Student: The target is the iron-sulfur cluster regulator IscR: MLAITAKSPYALRALAELARAGGEAPVPLGEIARRRDVPVQFLEGLFGTLRRGGVLQSQRGVKGGYSFARPPREITVLEIVEMLEGDLGAEARGAGSVWSEATEALRGVLGEITVAEVAEREAAAATAPMYHI

The starting nanobody is: QVQLVESGGGSVQAGGSLRLSCAASGVTDRIHSMGWFRQAPGKQREFVAAINTKSGNAYYADSVKGRFTITRDNAKNTMYLQMDSLKPEDTAVYYCNAHVWWSRTDSENYWGQGTQVTVSS

This is the structural model for those sequences.
């Protein structure tokens, strides 16, 4: 069974917000939560996991927040999804060749898209009329 | 200001259930979201569950998904955490949190004092 929950899309959109902020200065979670209209508590959980996984780093204090620990161009969507959801192929490997093929196709697609590309696509959608996601 | 009061903590055997409550008072119409965090001895505080006050959408940490249910009674400004199939690993102080939007650029987190949950094997 392919098991991607809503947290992966939310995390990717939040990471895109972080990438568009210009990269080096930390961004407060409250600002991201406001822009995505999700509970800040939820984002803290997701970003905590990503910090422990080496994707994000945090800074405390008045100018604190989150920033990338590795360049967004070097971080794949697959990496984020598996960090948050676990190994996508674990159950499929026992379920037969059709499910293995579907899982490998999904892993292939997600492994070729970077966080930087998600941010670029979201920036393009924000300037285009009639885009609704 | 917003004040948060937790209740419902206690001791239970593994496999049992508890229901936590968090009553909010004060300027509650500005609360955007509410949630539960927990902290076990010697560990960092970790996210448990959260709920958006407008949509009612609920969000869970992986470690509690399928066992815990967060809900909110808008009329009473009270959030609940139903905790089923409790494990010793769930033993912690549970904290209620509310995130309040004062303006487009001004927000604040409020915390309760915590309630102890102990799950014995």
């Amino acid at each position: 069974m392919l098991a991607i929950t809503a947290k992966s899309p939310y995390a990717l959109r939040a990471l895109a917000e972080l990438a568009r902020a210009g990269g080096e200065a930390p961004v407060p979670l409250g600002e991201i939560a406001r822009r995505r209209d999700v509970p800040v508590q939820f984002l803290e959980g997701l970003f905590g996991t990503l910090r422990r996984g080496g994707v994000l780093q945090s800074q405390r204090g008045v100018k604190g927040g989150y920033s990338f620990a590795r360049p967004p161009r070097e971080i794949t969507v697959l990496e984020i999804v598996e960090m948050l959801e676990g190994d996508l192929g674990a159950e499929a490997r026992g379920a037969g060749s059709v499910w293995s093929e579907a899982t490998e196709a999904l892993r292939g697609v997600l492994g070729e898209i970077t966080v930087a590309e998600v941010a670029e696509r979201e920036a393009a959608a924000a300037t285009a009329p009639m885009y609704h996601i | 200001q917003v004040q948060l009061v937790e209740s419902g903590g206690g001791s239970v055997q593994a496999g049992g259930s508890l229901r936590l409550s968090c009553a909010a008072s004060g300027v509650t119409d500005r609360i955007h979201s509410m949630g539960w965090f927990r902290q076990a001895p010697g560990k960092q505080r970790e996210f448990v569950a959260a709920i958006n006050t407008k949509s009612g959408n609920a969000y869970y940490a992986d470690s509690v998904k399928g066992r815990f249910t967060i809900t909110r009674d808008n009329a009473k400004n009270t959030m609940y955490l139903q905790m089923d199939s409790l494990k010793p690993e769930d033993t912690a102080v549970y904290y209620c949190n509310a995130h309040v939007w004062w303006s487009r650029t001004d927000s604040e987190n409020y915390w309760g004092q915590g309630t102890q949950v102990t799950v014995s094997s």

Where do they meet?

Tutor: Around the target's D37, V38 and P39 loop and nearby helical residues, including Y10, R34, V40, Q41 and F42. All structures and binding outcomes here are computed, not measured. Numbering runs sequentially along each chain, without an antibody scheme.

Student: Do N to R at position 52 and W to Y at position 101 make the modelled binder stickier?

Tutor: Yes, stickier in the prediction, and both carry forward. In CDR2, N52 only grazes the target's D37 and P39, whereas R52 forms a salt bridge with D37 and rests on P39. In CDR3, Y101 keeps tryptophan's contact with target R34, adds G30, and hydrogen-bonds to both backbones. Either substitution could be responsible.

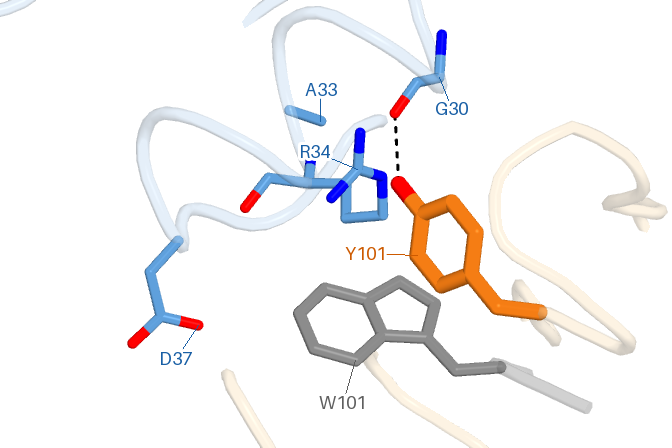
W to Y at position 101 near target G30, R34 and D37, with the old side chain gray, the new orange and the target blue. Throughout, dashed lines are the polar contacts of just the one model drawn; the text follows the consensus of the predictions, so the two can differ.

Student: Is predicted binding lower or higher after A to H at position 50 and H to I at position 99?

Tutor: Much lower than for the best design so far. A50 in CDR2 sits against target P39, and H99 in CDR3 against target V40. This candidate has no reliable placement, so crowding by the larger histidine is only an inference.

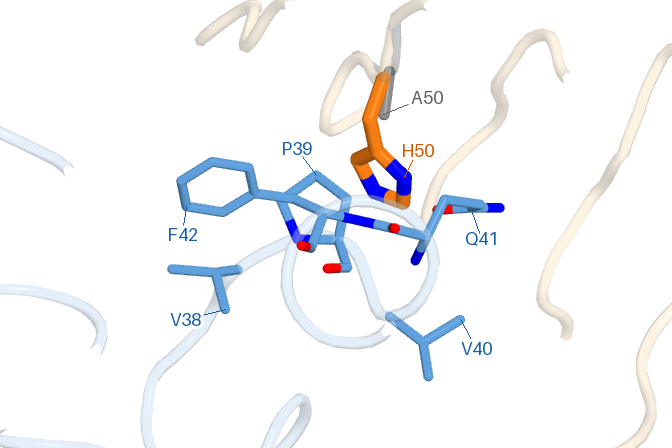
A to H at position 50, overlaid on the earlier pose, near target P39 and Q41.

Student: Are G to V at position 35 and R to Q at position 52 predicted to strengthen or weaken binding?

Tutor: Predicted to weaken it greatly, leaving the pose uncertain. Glutamine lacks the charge that pairs with target D37, and valine adds bulk in CDR1 where glycine skims target Q41.

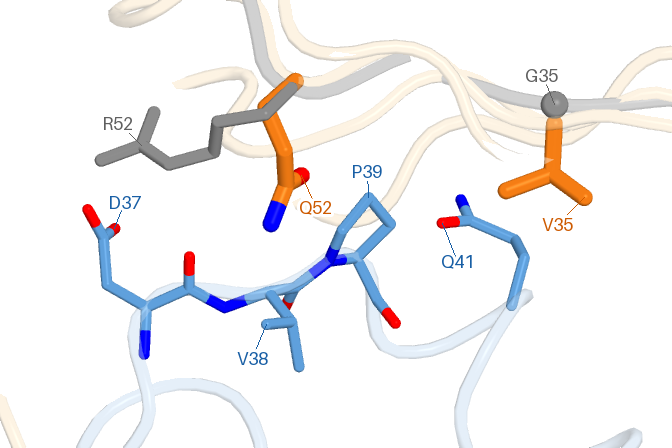
G to V at position 35 and R to Q at position 52, overlaid on the earlier pose, near target D37 and Q41.

Student: Could A to Y at position 50 and I to V at position 51 tighten the modelled hold?

Tutor: No, the predicted hold is far looser, with no dependable pose. A ring may not fit where alanine meets target P39, though shortening I51, which only brushes that proline, could also matter.

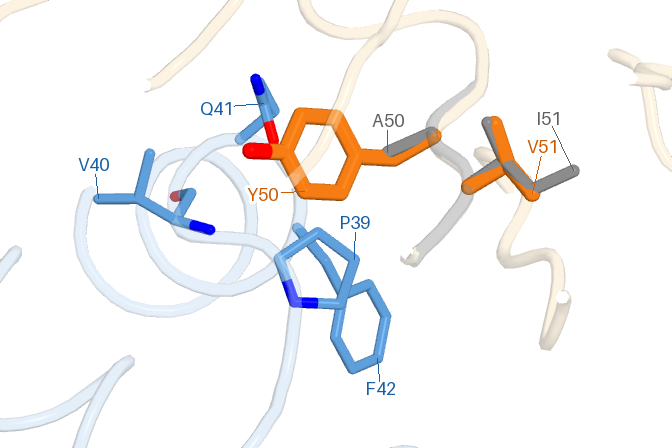
A to Y at position 50 and I to V at position 51, overlaid on the earlier pose, near target P39 and F42.

Student: Which way does computed affinity move with A to T at position 50 and H to I at position 99?

Tutor: Sharply downward, and the placement is unresolved. Branched side chains may fit poorly where alanine and histidine meet target P39 and V40.

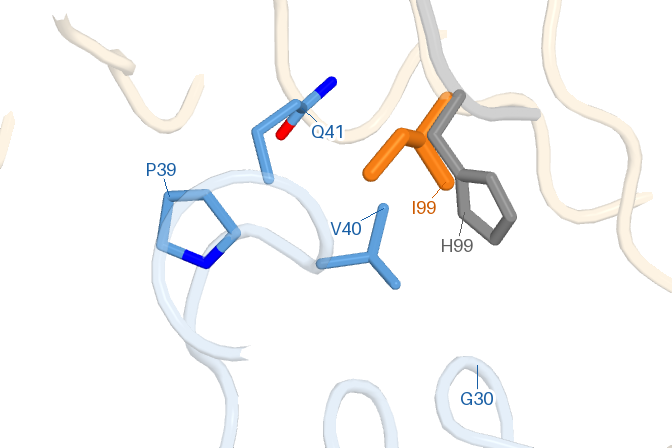
H to I at position 99, overlaid on the earlier pose, near target P39 and V40.

Student: Do G to P at position 35 and H to D at position 99 make it stickier in the prediction?

Tutor: No, it is predicted to be far less sticky, without a trustworthy pose. Proline may distort the backbone near target Q41, while aspartate would put a charge against the target's nonpolar V40.

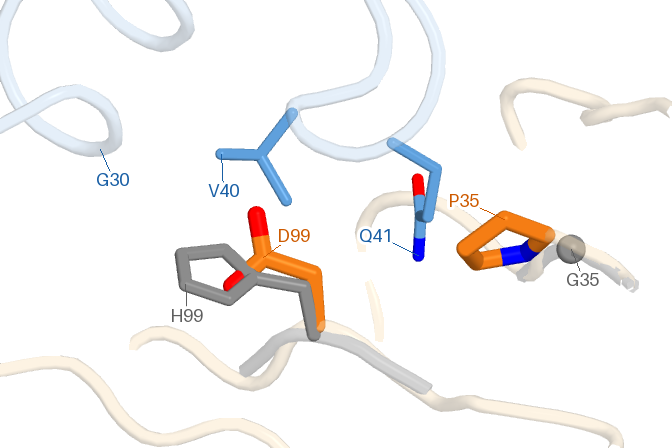
G to P at position 35 and H to D at position 99, overlaid on the earlier pose, near target V40 and Q41.

Student: Is modelled binding lower or higher after A to T at position 50 and A to V at position 98?

Tutor: Much lower, with no clear docking position. These alanines lie against target P39 and at the edge of target Q41, where space may be scarce.

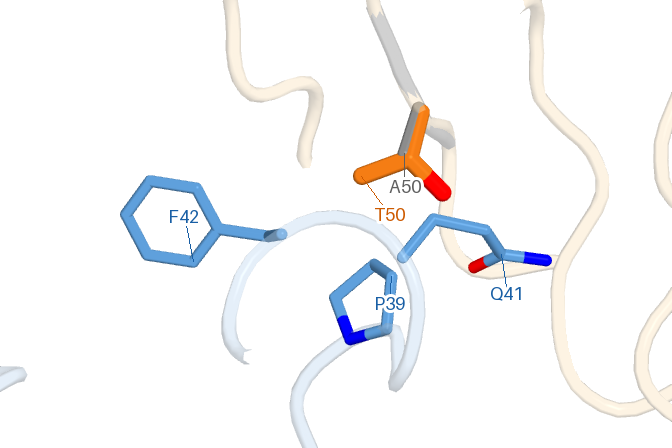
A to T at position 50, overlaid on the earlier pose, near target P39 and Q41.

Student: Are R to E at position 52 and R to Q at position 104 expected to strengthen or weaken binding?

Tutor: Expected to weaken it greatly. Binder E52 still touches target P39 but loses the bridge to D37, which probably repels it. In CDR3, Q104 keeps contact with target R34 and adds a backbone hydrogen bond, while binder Y101 loses its packing against target G30.

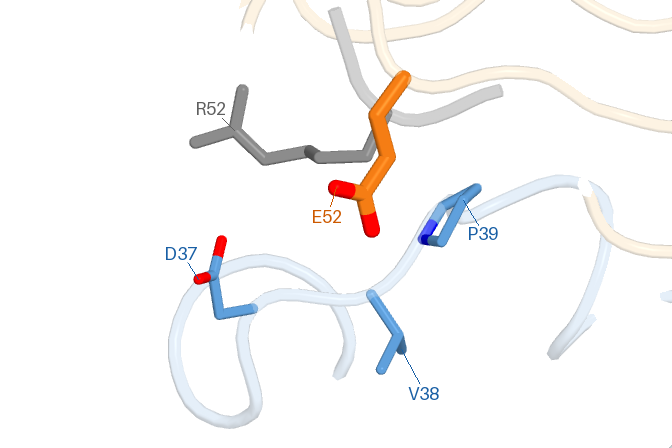
R to E at position 52 near target D37, V38 and P39.

Student: Could Y to I at position 59 and A to P at position 98 give a tighter predicted hold?

Tutor: No, a far looser one is predicted, and the pose is doubtful. Y59 in CDR2 lies against the target's Y10, P39 and F42, a patch isoleucine may cover poorly. Proline could also strain CDR3 near target Q41.

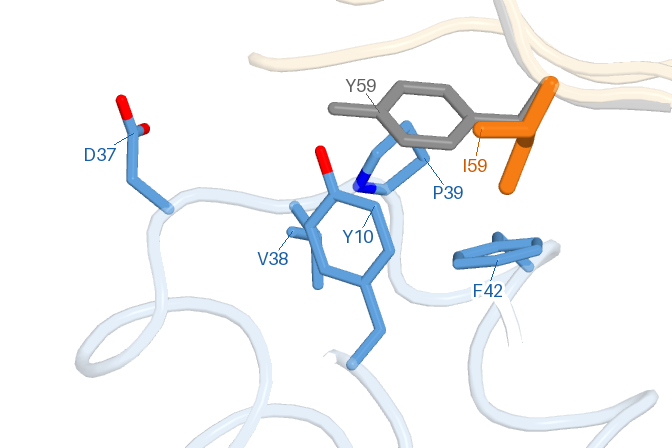
Y to I at position 59, overlaid on the earlier pose, near target Y10, P39 and F42.

Student: Where does predicted affinity go with Y to L at position 101 and R to Y at position 104?

Tutor: Steeply downward. L101 still touches target R34, but loses the G30 contact and the hydrogen bonds to both backbones, plausibly for want of a hydroxyl. Y104 trades packing on R34 for a backbone hydrogen bond. Binder D62 also nears the target's like-charged E85.

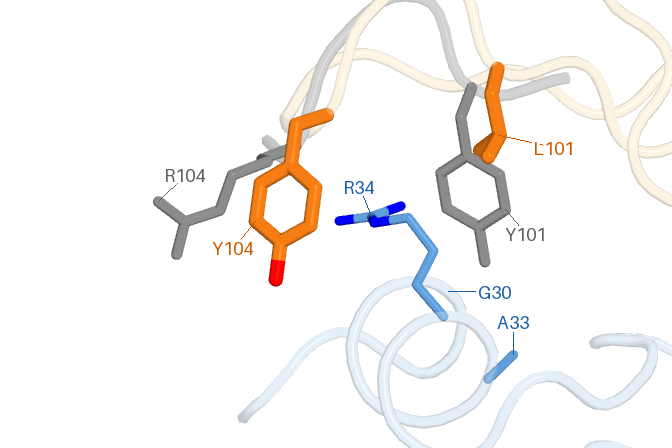
Y to L at position 101 and R to Y at position 104 near target G30, A33 and R34.

Student: Do I to F at position 51 and R to G at position 104 make the modelled binder stickier?

Tutor: No, far less sticky by prediction, with no settled pose. Glycine removes the side chain resting on target R34, and phenylalanine may disturb CDR2 near target P39.

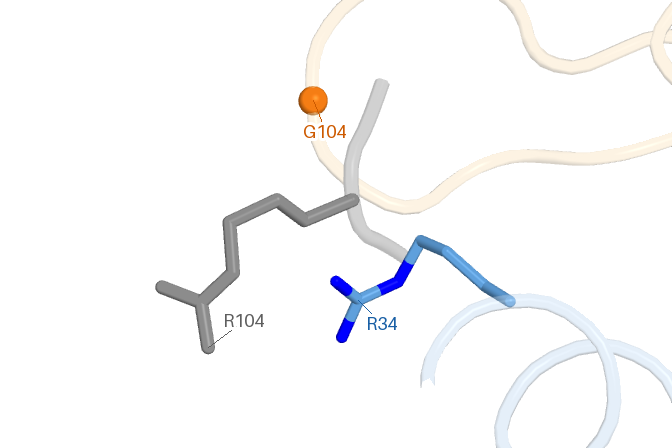
R to G at position 104, overlaid on the earlier pose, near target R34.

Student: Is computed binding lower or higher after R to K at position 52 and N to R at position 97?

Tutor: Much lower, and the placement is unreliable. Lysine keeps a positive charge for target D37, but arginine may be too long to replace N97, which hydrogen-bonds to target Q41 from CDR3. Their effects cannot be separated.

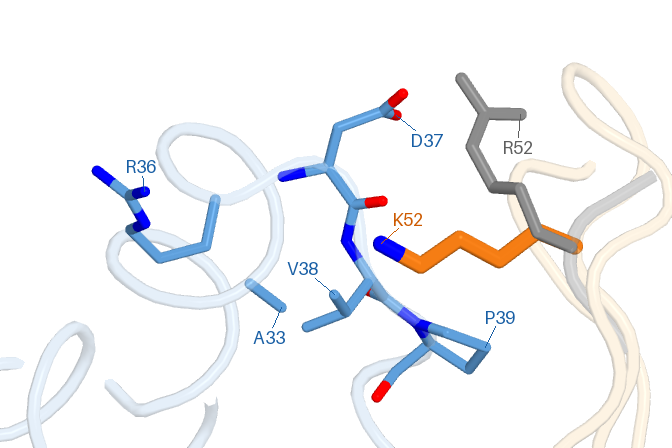
R to K at position 52, overlaid on the earlier pose, near target D37 and P39.

Student: Are A to Y at position 50 and H to L at position 99 predicted to strengthen or weaken binding?

Tutor: Predicted to weaken it greatly, with no credible pose. Tyrosine may crowd target P39, and leucine may not reproduce histidine's fit against target V40.

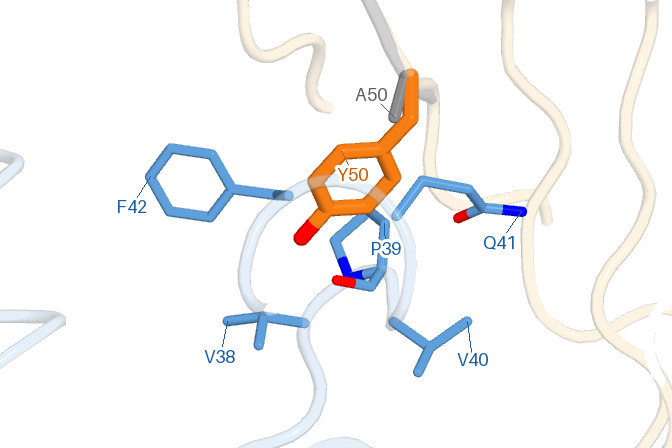
A to Y at position 50, overlaid on the earlier pose, near target P39 and V40.

Student: Could H to Y at position 32 and I to Q at position 51 tighten the computed hold?

Tutor: No, the predicted hold is looser. In CDR1, Y32 hydrogen-bonds to the target's A33 and V38 backbones and touches R34, V38 and V40, but histidine's bond to D37 goes. So does binder Y101's bond to the R34 backbone. Q51 still only grazes target P39. More contacts need not help.

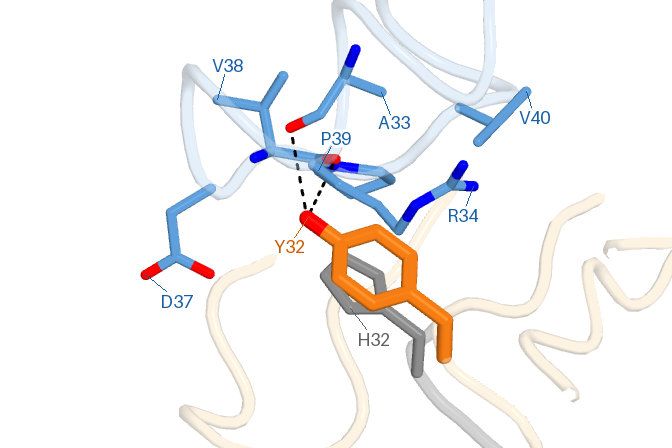
H to Y at position 32 near target A33, R34, D37 and V38.

Student: Which way does modelled affinity move with M to S at position 34 and N to T at position 109?

Tutor: Upward, and both carry forward. S34 in CDR1 skims target Q41 just as methionine does, and T109 in CDR3 gives up a faint contact with target V40. The contacts do not explain the gain.

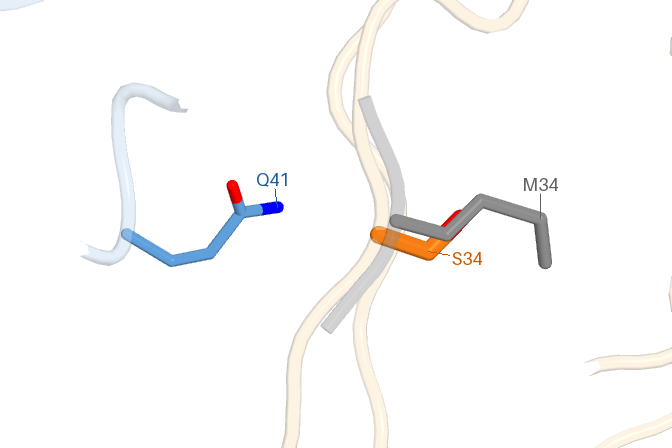
M to S at position 34 near target Q41.

Student: Do S to M at position 34 and R to N at position 52 make it stickier in the prediction?

Tutor: No, it is predicted to be far less sticky. M34 still only brushes target Q41. N52 touches P39 and hydrogen-bonds to D37, but a neutral amide cannot form the salt bridge. Binder Y101 trades its G30 contact and bonds to the target backbone for another bond to R34, while binder R104 pairs with target E31. The lost bridge is a plausible cause, though not an isolated one.

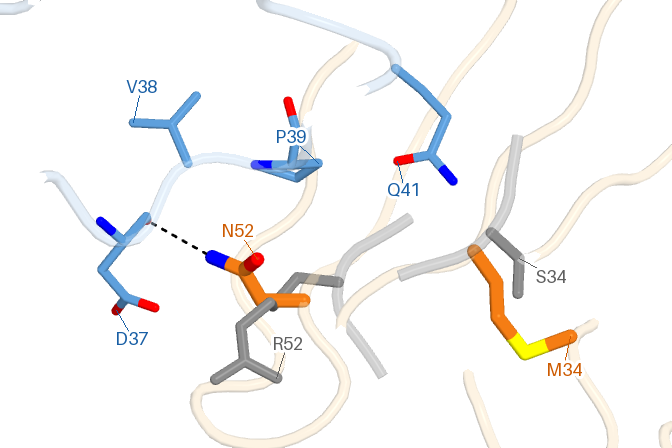
S to M at position 34 and R to N at position 52 near target D37, P39 and Q41.

Student: Is predicted binding lower or higher after S to D at position 55 and Y to F at position 59?

Tutor: Higher, and both are kept. F59 covers target Y10, P39 and F42 as tyrosine does, suggesting the hydroxyl is dispensable. Position 55 in CDR2 makes no lasting target contact either way. Around target D37, binder K54 gains a salt bridge, H32 gains a hydrogen bond, and R52 adds a bond to its backbone while leaving P39. Neither substitution can take sole credit.

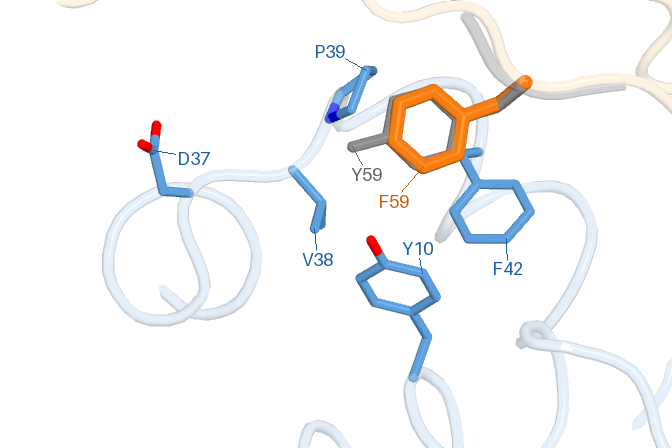
Y to F at position 59 near target Y10, P39 and F42.

Student: Which design is best overall?

Tutor: That last candidate, predicted to bind far better than the start, with a confidently modelled interface: QVQLVESGGGSVQAGGSLRLSCAASGVTDRIHSSGWFRQAPGKQREFVAAIRTKDGNAFYADSVKGRFTITRDNAKNTMYLQMDSLKPEDTAVYYCNAHVYWSRTDSETYWGQGTQVTVSS

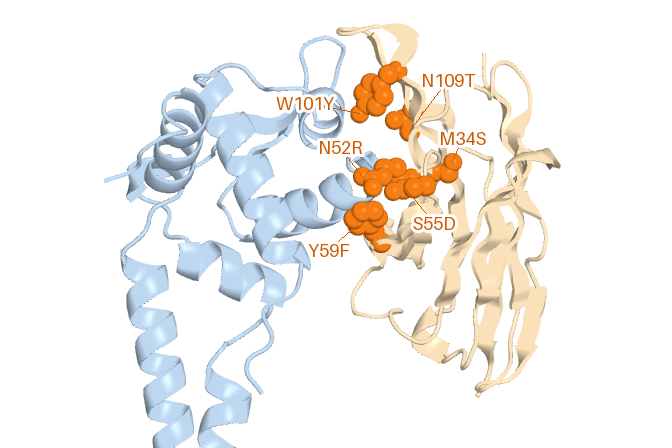
The final complex, with the target pale blue, the binder pale orange and side chains that differ from the start as orange spheres.

Student: So what does this target want?

Tutor: The predictions favor positive and hydrogen-bonding partners for target D37, here binder R52, K54 and H32. They favor an aromatic ring at position 59 over target Y10, P39 and F42, and tyrosine at 101 against target G30 and R34. Binder S33 and N97 hydrogen-bond to target Q41, framework F37 and F47 pack around it, and framework D62 pairs with target K7.

Since substitutions come in pairs, the cautions are inferences: keep binder G35, A50 and A98 small, retain H99 against target V40, and avoid prolines at 35 and 98 or losing the positive charge at 52.